# Tuning a nanobody against ribosomal protein bS20

The target was small ribosomal subunit protein bS20 from Fibrobacterota.

Target sequence: MPSHKSCRKRIATSKKQNVRNRTAKSRMNTAIKRVLSAKDSTSAQTELKNAYSVIDKTAQAGIIHRNMAANRKASLAKAVRKIGA

Starting nanobody, numbered sequentially along the chain: EVQLVESGGGLVQAGGSLRLSCAASGRTSSIYTMGWFRQAPGKERTFVARILWDNGKAYYADSVKGRFTISRDNAKNTVYLQMNSLKPEDTAIYYCAAIVILPDGDVLDYWGQGTQVTVSS

Every structure and binding outcome described here was computed, and none was measured.

## 1. L52E

The binder's L52, in CDR2, rested against target S37. Predicted affinity fell with glutamate there, so the starting design remained the running best. The mutant could not be placed reliably on the target; a charged group was probably a poor substitute for leucine's nonpolar contact.

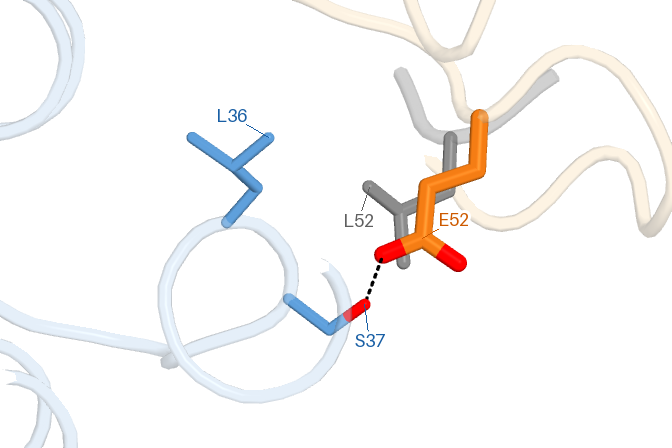
L52E near target L36 and S37, with the old side chain gray, the new one orange and target residues blue. Here and below, any dashes link polar atoms that lie close in one sampled model; the text counts only contacts that most of the models share.

## 2. Y59R and G105R

CDR2's Y59 hydrogen-bonded to the backbone of target S37 and lay against K39, while CDR3's G105 grazed target M28, N29, I32 and R72. The computed binding call was a loss, and both swaps were dropped. No dependable pose emerged. Either arginine might have been repelled by a basic neighbor on the target.

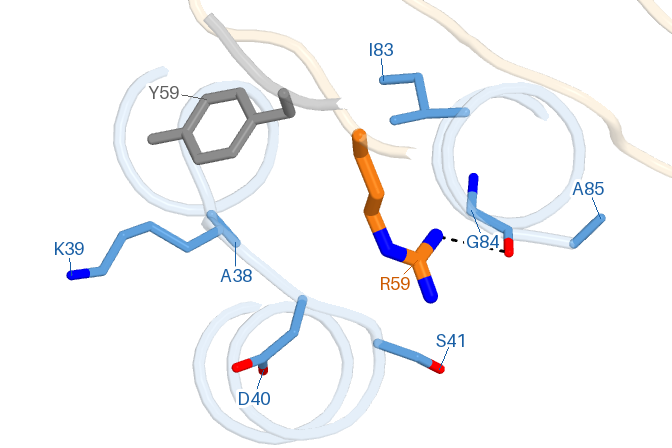
Y59R with target A38 to S41 and I83 to A85.

## 3. S30N and D106L

S30 in CDR1 had no lasting contact with the target. D106 in CDR3 leaned on target R72, formed a salt bridge with it and hydrogen-bonded to S75. The changes seemed to help predicted binding, and this mutant became the running best.

N30 stayed out of contact. L106 gave up the polar bonds but still lay against R72, and the binder's V107 gained a backbone hydrogen bond to target S75. Leucine may suit arginine's aliphatic stem and let the loop settle, although neither swap was tested alone.

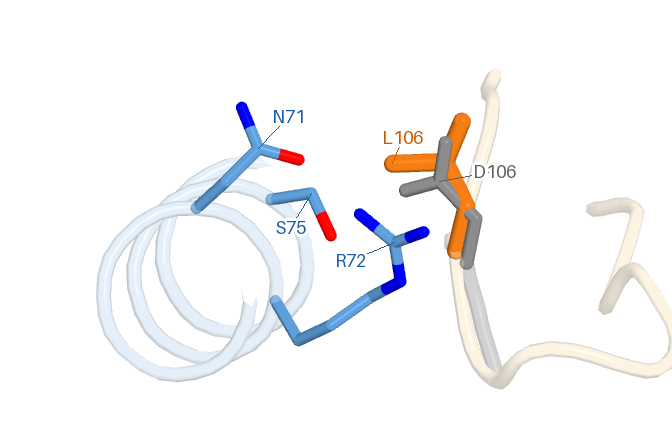
D106L with target N71, R72 and S75.

## 4. Y32K and V107I

CDR1's Y32 touched target K33 and L36 and hydrogen-bonded to the K33 backbone. CDR3's V107 sat against target L36 and L76, its backbone bonded to S75. Predicted affinity dropped sharply, and the pair was discarded. The pose became uncertain. Replacing a ring with lysine beside target K33 is the likelier culprit, but the isoleucine cannot be cleared.

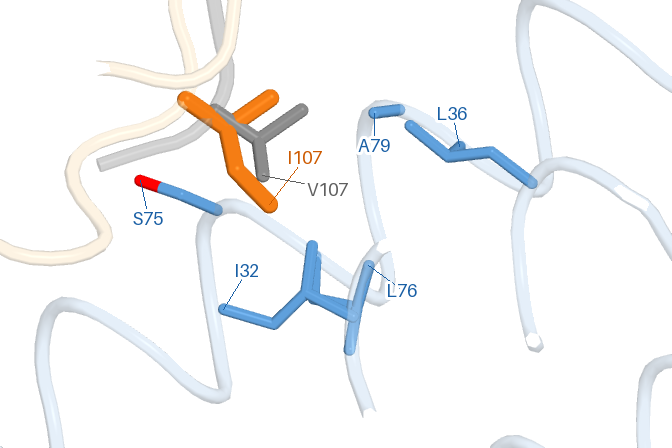
V107I among target I32, L36, S75, L76 and A79.

## 5. Y59G and I99V

Y59 spanned target S37 and K39, and I99 in CDR3 touched target L36 and I83. The modelled result was a loss in binding, leaving the running best unchanged. G59 made no sustained contact, and V99 kept L36 but no longer reached I83. Both swaps removed contact surface, which probably explains the decline.

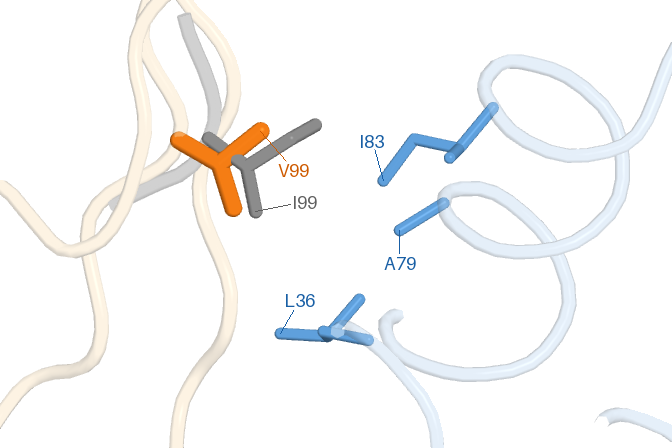
I99V with target L36, A79 and I83.

## 6. I101M and G105K

CDR3's I101 nestled against target I32, K33 and L36, while G105 only brushed the target. These changes appeared to hurt predicted binding and were not kept.

K105 reached target N29 and I32, but M101 lost I32. The binder's Y32 moved its hydrogen bond from target K33 to S37, and its P103 lost a backbone bond to target N29. The longer side chains may have unseated the loops.

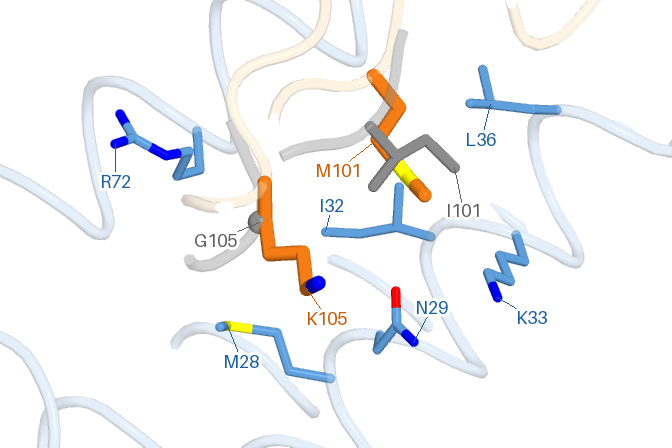
I101M and G105K with target M28, N29, I32, K33, L36 and R72.

## 7. D104F

CDR3's D104 held target R72 through a salt bridge and a backbone hydrogen bond. Predicted affinity was essentially unaltered, so aspartate stayed. F104 kept the backbone bond and met target I64 and M68, while the binder's P103 lost its bond to target N29. New hydrophobic contact may have offset the losses, or the salt bridge may have been worth little.

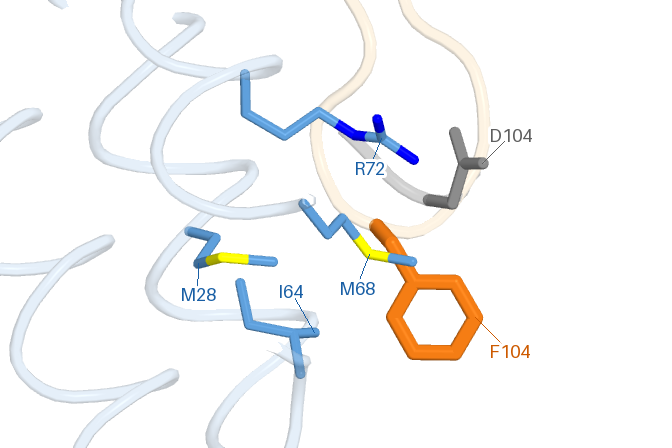
D104F with target M28, I64, M68 and R72.

## 8. Y59F and D104N

Y59 bonded to the backbone of target S37 and touched K39; D104 paired with target R72. The computed call was no real change in binding, and the running best stood. F59 kept K39 without the hydrogen bond, and N104 kept only the backbone bond to R72. Apparently both the hydroxyl and the charge were dispensable.

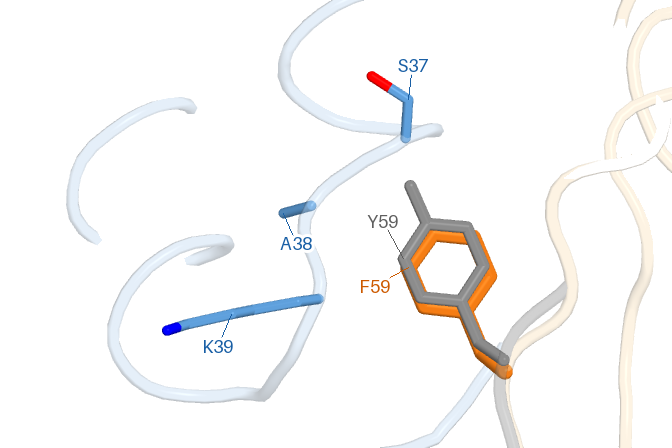
Y59F beside target S37, A38 and K39.

## 9. Y32L and V107R

Y32 covered target K33 and L36, and V107 sat against target L36 and L76. The changes looked very damaging to predicted binding and were rejected. No trustworthy complex was obtained. Arginine among those leucines would plausibly bury a charge, though losing the ring at binder position 32 may also have mattered.

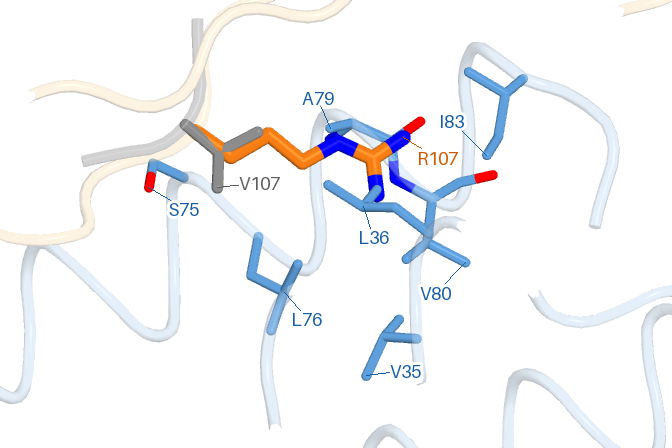
V107R laid onto the earlier design's pose, with target V35, L36, S75, L76, A79, V80 and I83.

## 10. P103R and D104Y

In CDR3, P103 made a backbone hydrogen bond to target N29, and D104 gripped target R72. Expected affinity held about level, and neither swap was adopted. R103 lost N29 and only skimmed R72. Y104 kept the backbone bond to R72 and lay against target K25 and M68. This stretch of the loop seemed tolerant of quite different side chains.

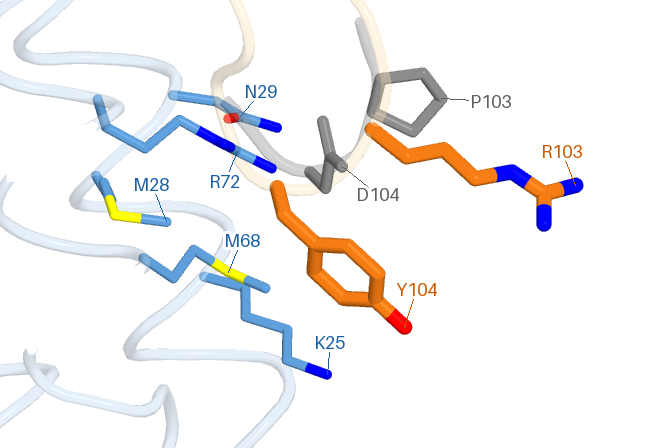
D104Y and P103R with target K25, M28, N29, M68 and R72.

## 11. P103Q and V107F

P103 bonded to target N29, while V107 touched target L36 and L76 and bonded to S75. The binding prediction came back about the same, so the running best was retained.

Q103 lost N29 and just brushed target R72. F107 spread across target I32, L36, S75, L76 and A79, but without the backbone bond. The binder's I101 lost target I32, and its D104 switched its salt bridge from target R72 to K25. The patch evidently had room for a ring, perhaps at the expense of neighboring contacts.

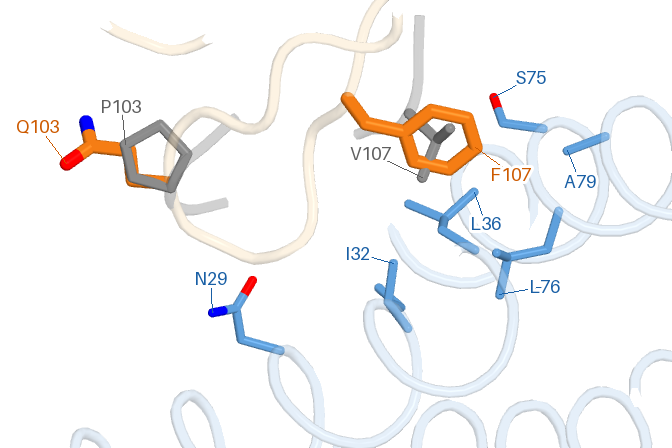
V107F and P103Q with target N29, I32, L36, S75, L76 and A79.

## 12. R50E and I101M

CDR2's R50 hydrogen-bonded to the backbone of target A38, just past a helix end, and I101 touched target I32, K33 and L36. The changes seemed to hurt predicted binding badly and were dropped. The mutant found no convincing pose. Arginine can donate hydrogen bonds to the exposed carbonyls at a helix end, whereas glutamate cannot, making R50E the stronger suspect.

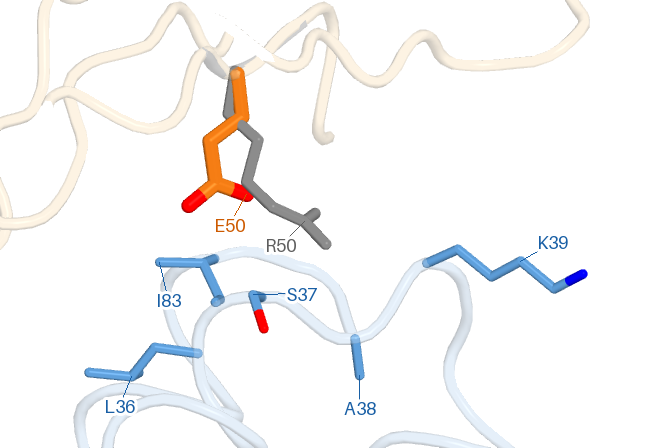
R50E laid onto the earlier design's pose, with target L36 to K39 and I83.

## 13. L106I and V107E

L106 lay along target R72, and V107 against target L36 and L76. Computed affinity was severely compromised, and the running best stayed. The binding mode was left unresolved. A carboxylate probably suited this nonpolar patch poorly, although the added β-branch at binder position 106 could have contributed.

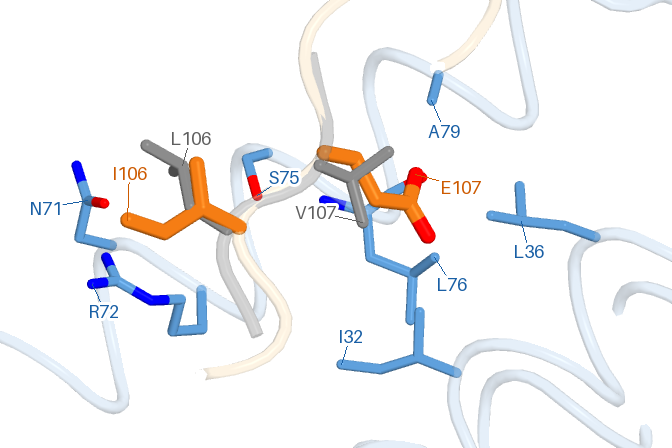
V107E and L106I laid onto the earlier design's pose, with target I32, L36, N71, R72, S75, L76 and A79.

## 14. L52Y

L52 rested on target S37. The predicted call was a loss in binding, so leucine stayed. Y52 touched target L36 and S37 and bonded to the L36 backbone. However, the binder's Y59 lost its bond to target S37, and its I99 lost target L36. The larger ring probably made its contacts by displacing others.

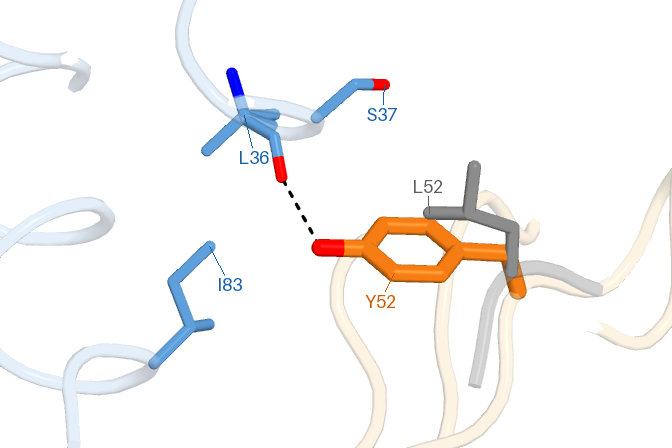
L52Y with target L36, S37 and I83.

## 15. R50E and P103L

R50 bonded to the backbone of target A38, and P103 to target N29. The pair appeared to weaken predicted binding greatly and was set aside. No reliable pose remained. Since other replacements of P103 had been tolerated, suspicion again fell on R50E.

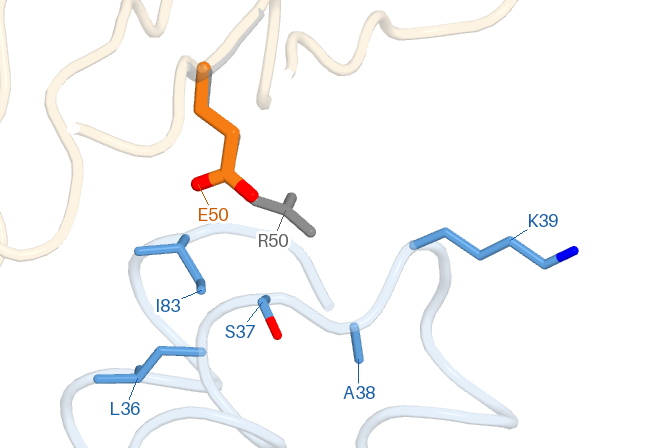
R50E on the earlier design's pose, beside target L36 to K39 and I83.

## 16. R50S

Here R50, with its bond to the target's A38 backbone, was swapped alone. Modelled affinity fell steeply, and arginine was retained. The complex could no longer be placed with confidence. Serine adds no negative charge, so losing arginine was itself enough, presumably because its reach and hydrogen bonding anchored the helix end.

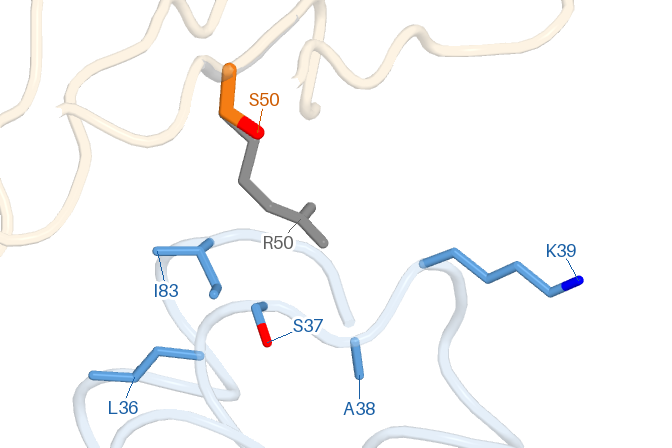
R50S laid onto the earlier design's pose, with target L36 to K39 and I83.

## 17. D54R

D54 in CDR2 had no persistent contact with the target. The computed binding call was a gain, and this mutant became the running best.

R54 also stayed clear of the target. Elsewhere, the binder's A97 gained target K82 and its I99 gained target A79 and K82, while its framework F37 lost target I83. That suggests a small shift in seating, but the contacts do not explain how the swap caused it.

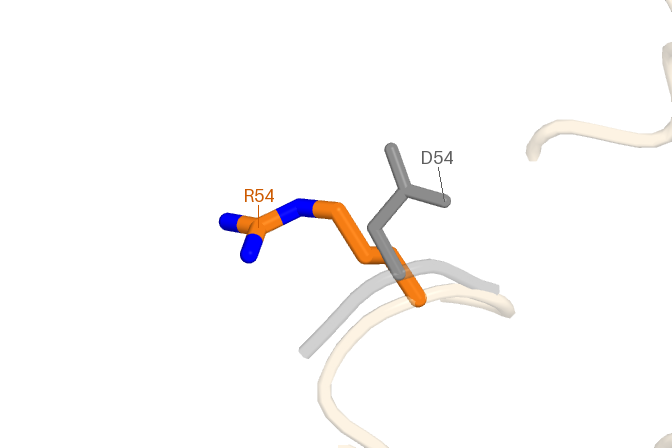
D54R, with no target residue close enough to be drawn.

## 18. Y59W and D104Q

Y59 bonded to target S37 and touched K39, and D104 paired with target R72. The changes seemed to hurt predicted binding and were not carried forward.

W59 touched S37 and K39 without the hydrogen bond, and Q104 kept only the backbone bond to R72. The binder's F37 and I99 gained target I83, but its R50 lost that residue and its F47 lost target G84 and A85. Given the earlier tolerance at binder position 104, the bulky indole was the likelier cause.

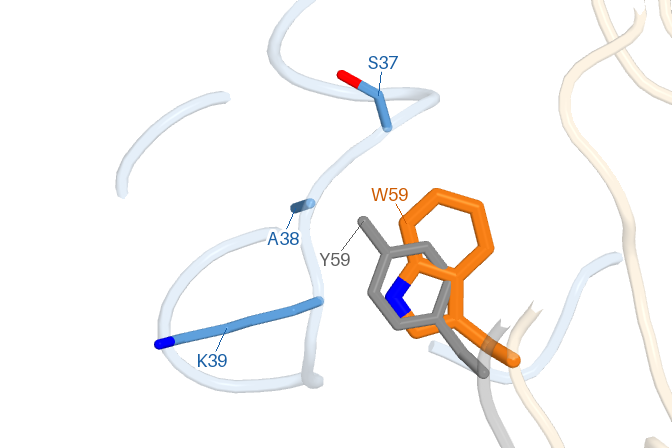
Y59W beside target S37, A38 and K39.

## 19. Y32F and I101L

Y32 lay against target K33 and L36, by now without a hydrogen bond, and I101 against target I32, K33 and L36. Predicted affinity improved, and this mutant became the running best. F32 and L101 touched the same residues as before, so the contacts do not explain the gain. A snugger nonpolar fit is plausible, but neither swap can be credited alone.

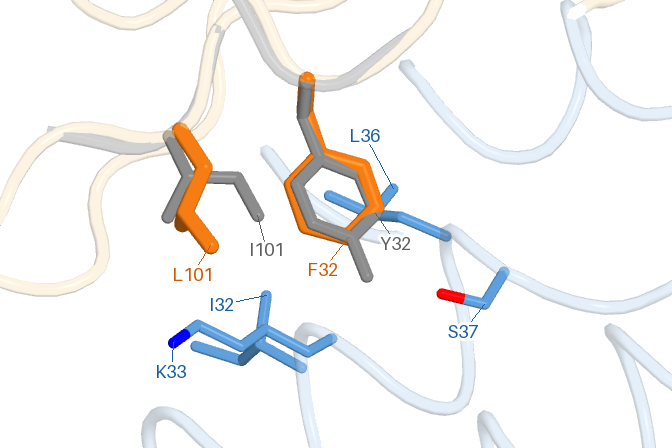
I101L and Y32F with target I32, K33, L36 and S37.

## What the target wants from a binder

The overall best design carried S30N, Y32F, D54R, I101L and D106L. It had a confidently modelled interface and was predicted to bind far better than the start.

Final sequence: EVQLVESGGGLVQAGGSLRLSCAASGRTSNIFTMGWFRQAPGKERTFVARILWRNGKAYYADSVKGRFTISRDNAKNTVYLQMNSLKPEDTAIYYCAAIVLLPDGLVLDYWGQGTQVTVSS

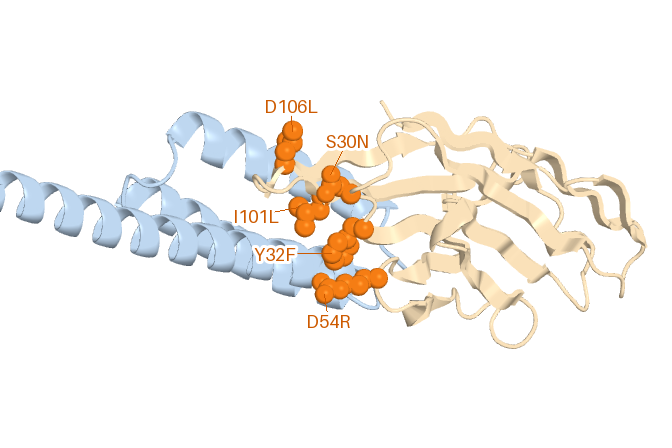
The final complex, with the target pale blue, the binder pale orange and side chains differing from the start as orange spheres.

The predictions favored nonpolar cover for target I32, L36, L76 and A79, supplied by the binder's F32, I99, L101 and V107. They favored an aromatic ring at binder position 32 and valine at 107, with phenylalanine tolerated there. Every mutant with a charge at either position fared much worse, though each carried a second swap.

Around target L36 to K39, the clearest preference was for the binder's R50, bonded to the target backbone. Beside it, leucine beat both glutamate and tyrosine at binder position 52, and tyrosine or phenylalanine suited position 59.

Although the target is basic, the predictions did not simply reward acidic side chains. Near target R72, leucine served at binder position 106, and positions 103 and 104 were permissive. The binder's D109 formed salt bridges with target K78 and K82, and its F37, F47 and W111 lay against the target's C-terminal end, but none of these was varied. The gain from R54 remained unexplained.

Overall, the predictions favored keeping R50 and a close nonpolar fit around target L36, while avoiding buried charges and extra bulk at binder positions 52 and 59.